The target was a DUF2384 domain-containing protein from Gammaproteobacteria.

Target sequence: MTTDIWNPTQKSIQSSYVINMTFLQSIIQLMEDNDSLSVESLLTHEEQQKHRFIMQLPKEQWFAIKDSLSVDDIHLLIKFFTLAEMQFSDWTGKEKSPVIWLTKILRQKGKILEKELLLWIKENSSNKFLPYGAL

The binder was a nanobody (VHH) with this starting sequence: EVQLVESGGGLVQPGGSLRLSCAASDYISSLIYVGWYRQAPGKGREFVAAIRRGGKTIYADSVKGRFTISRDNSKNTVYLQMNSLRAEDTAVYYCAAVIRREELEEYWGQGTQVTVSS

Folding the sequences together gives this model.
Amino acid sequence: MTTDIWNPTQKSIQSSYVINMTFLQSIIQLMEDNDSLSVESLLTHEEQQKHRFIMQLPKEQWFAIKDSLSVDDIHLLIKFFTLAEMQFSDWTGKEKSPVIWLTKILRQKGKILEKELLLWIKENSSNKFLPYGAL
Amino acid sequence: EVQLVESGGGLVQPGGSLRLSCAASDYISSLIYVGWYRQAPGKGREFVAAIRRGGKTIYADSVKGRFTISRDNSKNTVYLQMNSLRAEDTAVYYCAAVIRREELEEYWGQGTQVTVSS
Repeated sequence: MTTDIWNPTQKSIQSSYVINMTFLQSIIQLMEDNDSLSVESLLTHEEQQKHRFIMQLPKEQWFAIKDSLSVDDIHLLIKFFTLAEMQFSDWTGKEKSPVIWLTKILRQKGKILEKELLLWIKENSSNKFLPYGAL
Repeated sequence: EVQLVESGGGLVQPGGSLRLSCAASDYISSLIYVGWYRQAPGKGREFVAAIRRGGKTIYADSVKGRFTISRDNSKNTVYLQMNSLRAEDTAVYYCAAVIRREELEEYWGQGTQVTVSS
């Protein structure tokens, strides 16, 4: 229940959102259990609304947690965020997508995005910036 | 509601060991995630280690090779074995867990103090 007077602006809510490690690790586990190209059932609409600004977080927040993510975890998150941008109505990343930052973190860990995953991203997203950003 | 009770904290000399326990009131096999966090005075809470339902373990770089997380489903308990302790490991250690019901629900213990001092 909200009123127009007290509804916070999107910019105000976005500036206060920060990465929550328990949420992120929960998503990774749900993706590990998920054999589908559908991610809509992984989060309720309320959870999607609560976390939508994760798609807009600056690079620095992702780099701050990079040592807590294994290569396999990064792959699962890349898949999740690729699908979520297409399937969750309020999750717009474009050139700020976490996929871009996670791909750069892979490179810092001495890994490259394998051809099969690159093709998968392009098959499953209309976001022209994935996975490397504005080149 | 999931209740988490931490134990095993204490005072230890540098290079020593402690084993923390996190006992859960609900079946630990139904929890998506159980993790350990720590908070030193004047600092933010930081991730230490976690174990996911599938058994995969995750460690912060600062504790890799020194700390080991494990679980015993029959005792509904997650353990954090802390070896080669250093002064910078001094903190309150918190257990956190996530379960999926209608939505993701996050629960925290009250914390247990670990002090590494000569």

The site centred on a target helix running from Met21 to Asp33, flanked by Ser41 to Glu47 and by Asp67 to Asp73. It mixed hydrophobic and polar side chains with many acidic ones. Residues are numbered sequentially along each chain, not by an antibody scheme. All structures and binding outcomes here were predicted, and none was measured. Each round changed the template, meaning the best design so far.

## Round 1: R52T + R100K

R52T + R100K made the modelled interaction far weaker. In the template, Arg52 of CDR2 hydrogen-bonded to target Gln25, lay against Ile28 and Gln29, and formed salt bridges with Glu32 and Asp73. Arg100 of CDR3 hydrogen-bonded to the target backbone at Ser41 and Leu42. The variant could not be placed reliably, and this round alone could not assign the loss to either change.

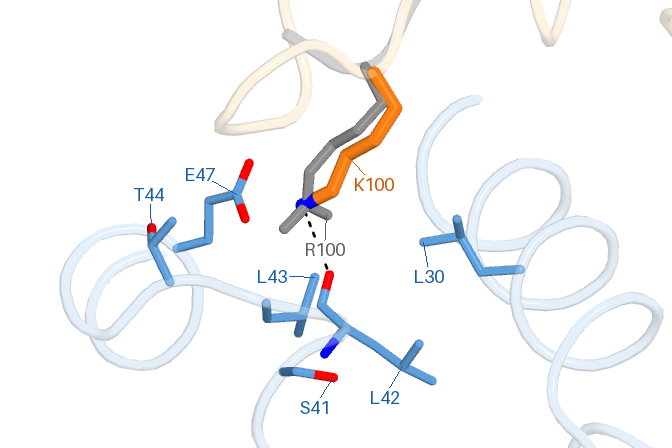
R100K is shown with the old side chain in gray, the new in orange, and target residues including Ser41 and Leu42 in blue. Throughout, dashed lines are the polar contacts of just the one model drawn; the description keeps to bonds found in a majority of the models.

## Round 2: R52T

R52T alone was predicted to weaken binding greatly. Again no dependable pose emerged, so this change was sufficient for such a loss. Short, neutral threonine presumably could not replace arginine's reach to target Glu32 and Asp73.

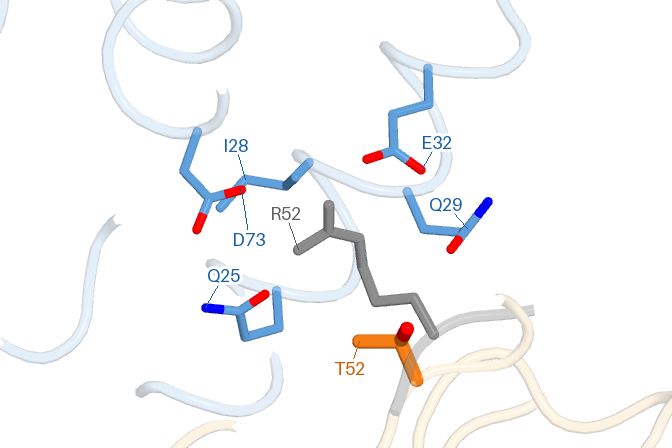
R52T is shown beside target Gln25, Glu32 and Asp73.

## Round 3: I32L

I32L left predicted binding about the same and was not kept. This CDR1 side chain still touched target Gln29 but exchanged Ser26 for Leu30, apparently an even trade.

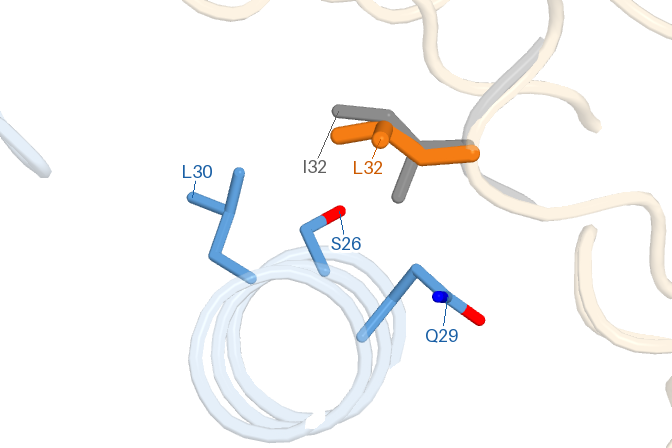
I32L is shown with target Ser26, Gln29 and Leu30.

## Round 4: R52H

With R52H, the nanobody was far less likely to bind, by the model. Its position on the target became uncertain. Histidine is shorter than arginine and mostly neutral, which probably made it a poor partner for target Glu32 and Asp73.

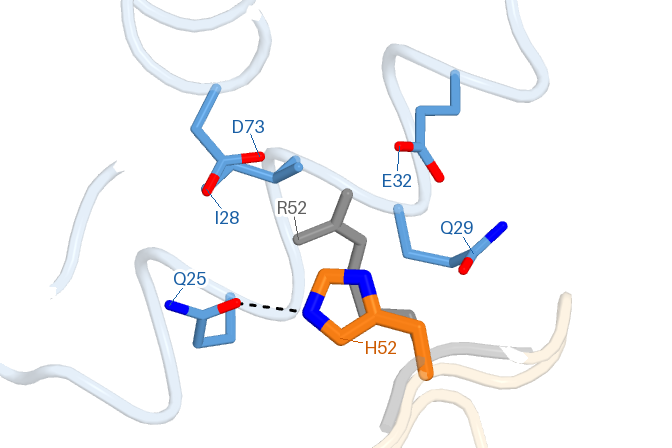
R52H is shown near target Gln25, Glu32 and Asp73.

## Round 5: Y59M + E106R

Y59M + E106R was predicted to destabilize the complex severely. Binder Tyr59 had only grazed target Asp67, whereas Glu106 had hydrogen-bonded to target Thr22 and rested against it. That made the charge reversal the likelier cause, but neither change was tried alone and there was no reliable pose to inspect.

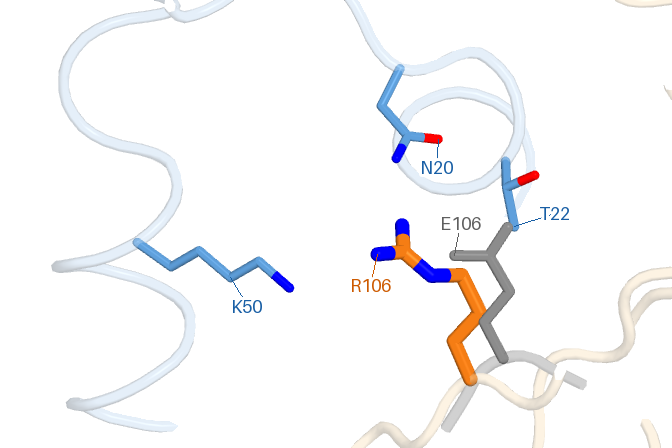
E106R is shown with target Asn20, Thr22 and Lys50.

## Round 6: I32V + G54S

With I32V + G54S, the modelled interaction got stronger, and this variant became the template. Val32 kept isoleucine's contacts with target Ser26 and Gln29. Ser54 retained glycine's backbone hydrogen bond to target Gln29 and added hydrogen bonds to Gln29 and Glu32.

Elsewhere, binder Arg52 settled against target Gln25 and binder Lys64 bonded to the backbone of target Asp67, while binder Lys56 lost its salt bridge with target Asp72. The new hydroxyl plausibly suited this polar patch, although the credit belonged to the pair.

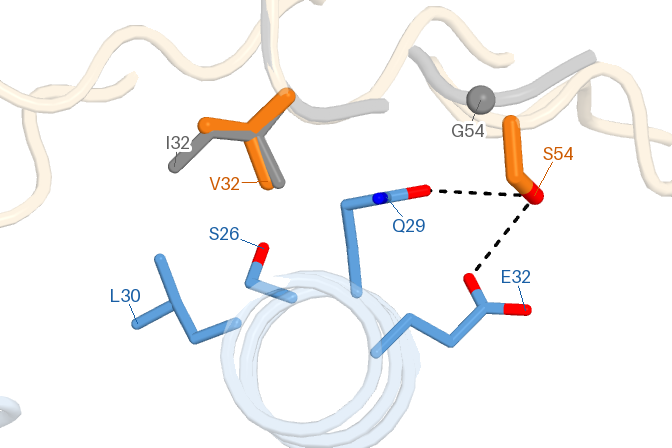
I32V + G54S is shown with target Ser26, Gln29, Leu30 and Glu32.

## Round 7: R52L + L104S

R52L + L104S was predicted to weaken binding sharply. No trustworthy pose remained. Leucine could not supply arginine's polar bonds, and serine removed the hydrophobic bulk that Leu104 had set against target Phe23 and Ser26. Either loss could have mattered.

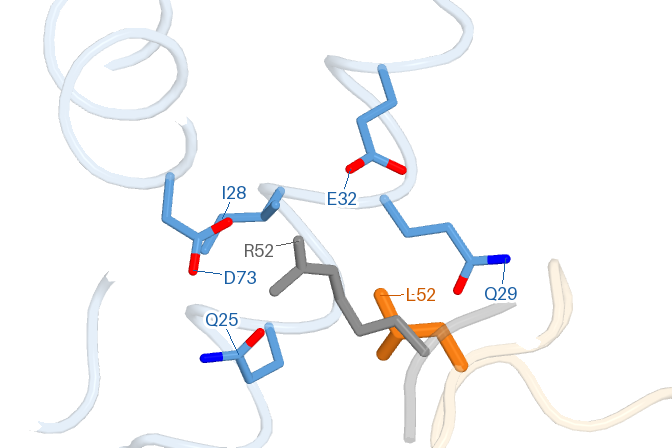
R52L is shown beside target Ile28, Glu32 and Asp73.

## Round 8: R52N + S54Q

R52N + S54Q made the nanobody less likely to bind, by the model. Asn52 hydrogen-bonded to target Gln29 but lacked arginine's salt bridges, while Gln54 gave up serine's hydrogen bonds and only brushed target Asp33. The nanobody shifted, its Tyr33 leaving target Thr22 for Ser26 and Gln29. These new contacts apparently compensated only in part.

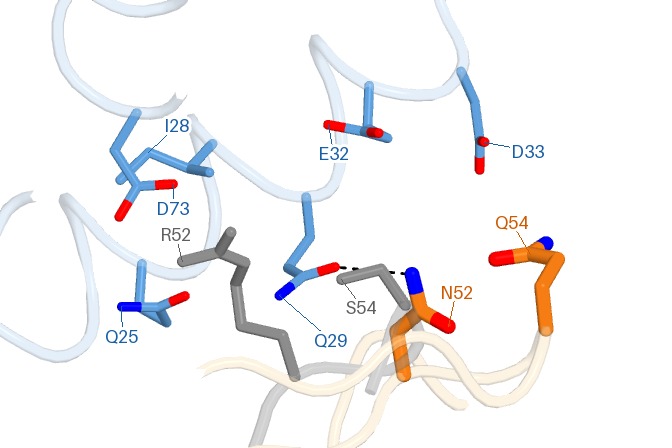
R52N + S54Q is shown with target Gln29, Glu32, Asp33 and Asp73.

## Round 9: R52K + R100K

The modelled interaction became far weaker with R52K + R100K. Lys52 preserved the salt bridges with target Glu32 and Asp73 but lost the hydrogen bond to Gln25 and the packing along Gln25, Ile28 and Gln29. Binder Ser54 also lost its bonds to target Gln29. Lys100 kept a bond to the backbone of target Leu42, lost the one to Ser41, touched Leu30 and paired with Glu47. Conserving both charges was not enough.

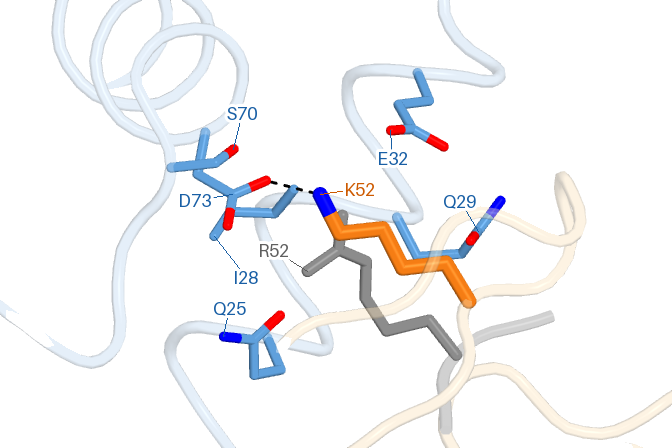
R52K is shown among target Gln25, Gln29, Glu32 and Asp73.

## Round 10: R100K

R100K alone was predicted to stabilize the complex and entered the template. Lys100 still bonded to the backbone of target Leu42, though not Ser41, and leaned on Leu30 instead of Leu42. Its flexible hydrocarbon stem may have fitted better there.

This result also traced the loss in round 9 to R52K, suggesting that position 52 needed arginine's length and broad hydrogen-bonding group as well as its charge.

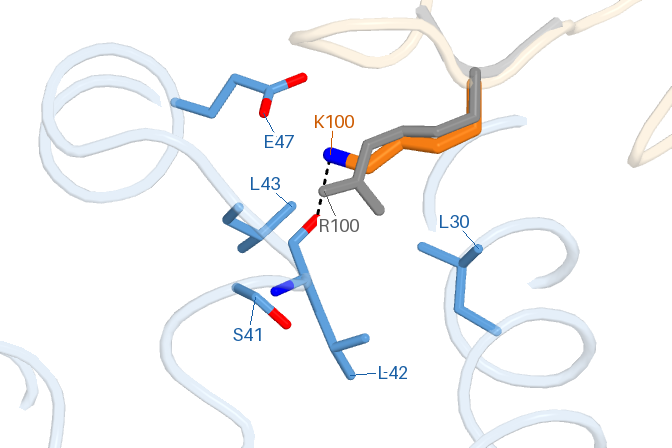
R100K is shown with target Leu30, Ser41 and Leu42.

## Round 11: R52Y

R52Y left the nanobody much less likely to bind, by the model. No credible binding arrangement was found. Tyrosine is large, but its rigid, uncharged ring probably could not follow arginine's path past target Ile28 and Gln29 to the acidic side chains.

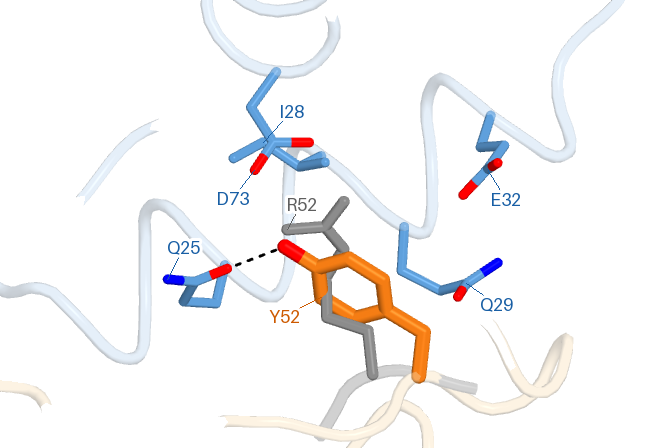
R52Y is shown beside target Ile28, Gln29, Glu32 and Asp73.

## Round 12: V32T + R52Y

V32T + R52Y was predicted to destabilize the complex greatly. Val32 had rested on target Ser26 and Gln29, but the variant's pose was too uncertain for comparison. Since R52Y alone had caused a similar loss, the round revealed little about Thr32.

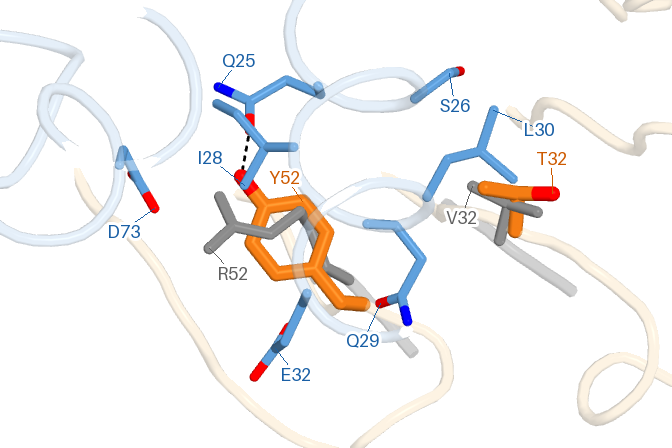
V32T + R52Y is shown with target Ser26, Gln29, Glu32 and Asp73.

## Round 13: V98S

After V98S, the modelled interaction was far weaker. Val98 of CDR3 had made only glancing contact with target Thr22 and Ser26, and the variant had no reliable pose, so the contacts did not explain the result. Valine may have supported the shape of the binding loops.

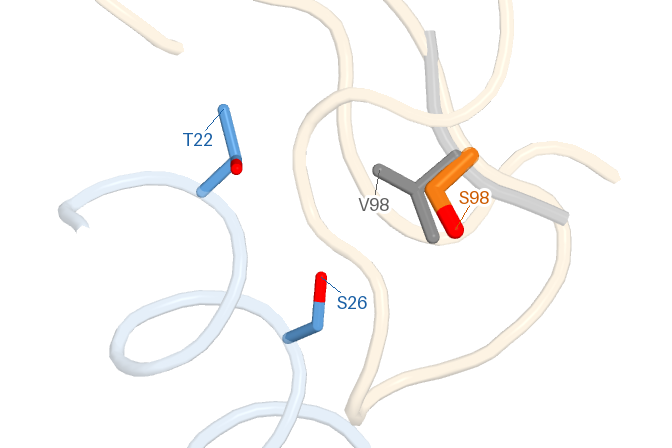
V98S, laid onto the template's pose, is shown with target Thr22 and Ser26.

## Round 14: Y33V + L104I

Y33V + L104I was predicted to strengthen binding, and both changes were carried forward. Val33 kept tyrosine's contacts with target Thr22 and Gln25 and added Ser26. Ile104 retained its contact with target Phe23 and its backbone hydrogen bond to Glu47, while exchanging Ser26 for the hydrophobic Leu30 and Leu43.

Binder Val32 now reached target Leu30, and binder Tyr37 and Lys100 gained hydrogen bonds to target Asn20 and the Ser41 backbone, respectively. Binder Ser54 lost its bond to target Glu32. The surfaces seemed to fit more closely, but neither change was isolated.

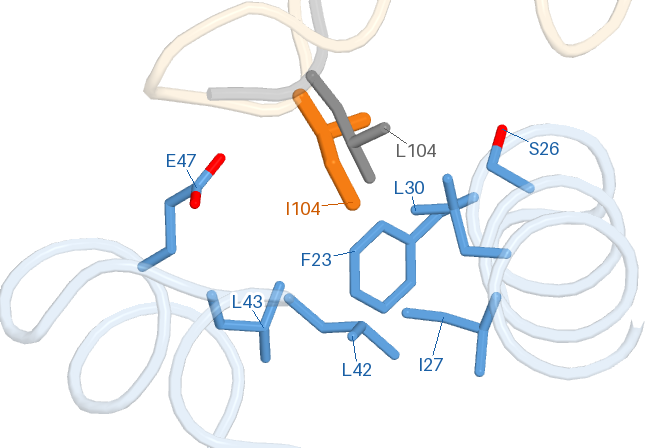
L104I is shown with target Phe23, Leu30, Leu43 and Glu47.

## Round 15: V33T

V33T made the modelled interaction much weaker. Thr33 still touched target Gln25 but no longer Thr22 or Ser26. Binder Tyr37 lost its hydrogen bonds to target Asn20 and the Thr22 backbone, and gains elsewhere, including a salt bridge from binder Lys56 to target Asp72, did not compensate. Threonine resembles valine in shape, so the position probably needed nonpolar surface near the backbone, which tyrosine had also offered.

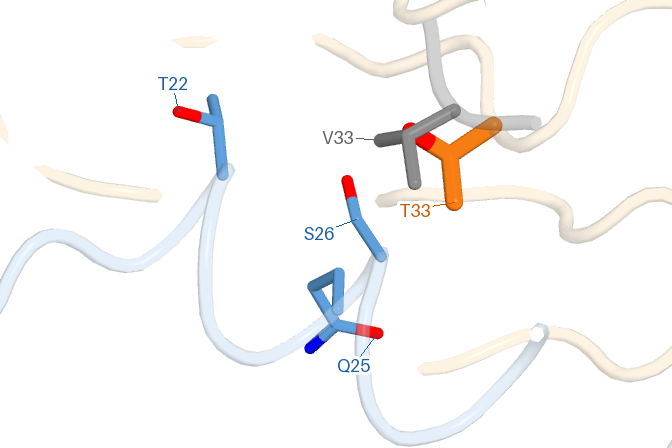
V33T is shown beside target Thr22, Gln25 and Ser26.

## Round 16: S54H

S54H made little difference to predicted binding, and the template stayed. His54 hydrogen-bonded to target Gln29 and Asp33, but binder positions 53 and 54 lost their backbone bonds to Gln29, and binder Arg52 lost its salt bridge with target Glu32. Gains and losses apparently balanced.

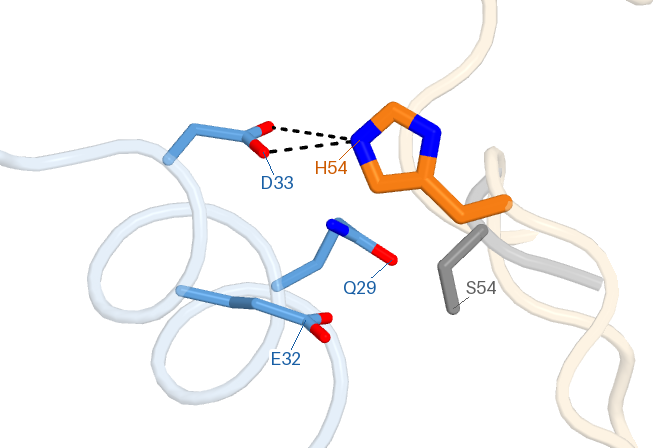
S54H is shown with target Gln29, Glu32 and Asp33.

## Round 17: S54R

With S54R, the nanobody was about as likely to bind, by the model, so Ser54 was retained. Arg54 kept the backbone bond to target Gln29, lay against Gln29 and Glu32, and formed a salt bridge with Asp33. Losing serine's side-chain bond and restraining a long, flexible residue may have offset the gains.

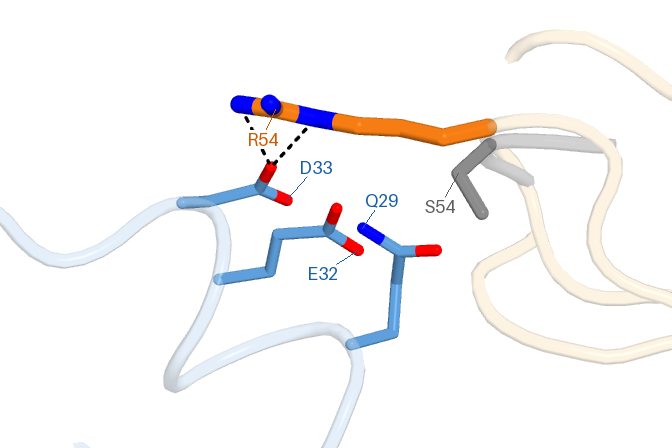
S54R is shown near target Gln29, Glu32 and Asp33.

## The resulting design

The best design came from round 14 and carried I32V + Y33V + G54S + R100K + L104I. Its modelled interaction was far stronger than the starting design's, and its interface was predicted with confidence.

Final sequence: EVQLVESGGGLVQPGGSLRLSCAASDYISSLVVVGWYRQAPGKGREFVAAIRRSGKTIYADSVKGRFTISRDNSKNTVYLQMNSLRAEDTAVYYCAAVIKREEIEEYWGQGTQVTVSS

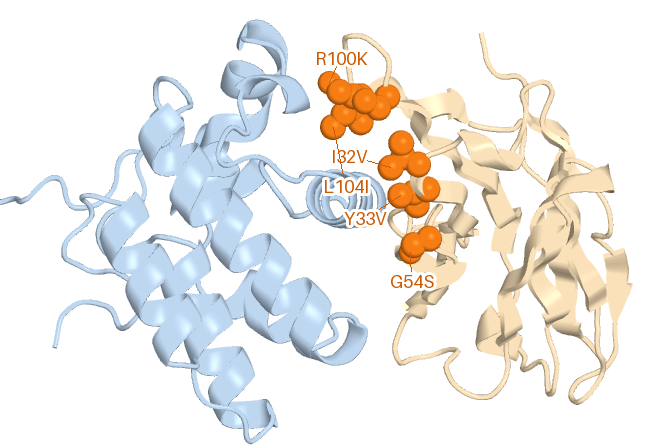
The final complex is shown with the target in pale blue, the binder in pale orange, and the changed side chains as orange spheres.

Above all, the predictions favored arginine at binder position 52, lying along the target helix and linking Gln25, Glu32 and Asp73. Every variant that replaced it fared worse, even with lysine. They also favored compact hydrophobic residues against that helix: valine at binder positions 32 and 33, and isoleucine at 104 facing target Phe23, Leu30 and Leu43, although each arrived in a paired change.

Lysine was preferred to arginine at binder position 100, beside target Leu30 and Leu42. Position 54 accepted serine, histidine or arginine, all hydrogen-bonding to target Gln29. Binder Tyr37 and Glu106 bonded to target Thr22, binder Phe47 covered target Met21, and binder Arg53 paired with target Asp33, but none of these was tested alone. The predictions argued against replacing Arg52, against small polar substitutes for the binder's Val33 or Val98 and, less certainly, against serine at 104 or arginine at 106.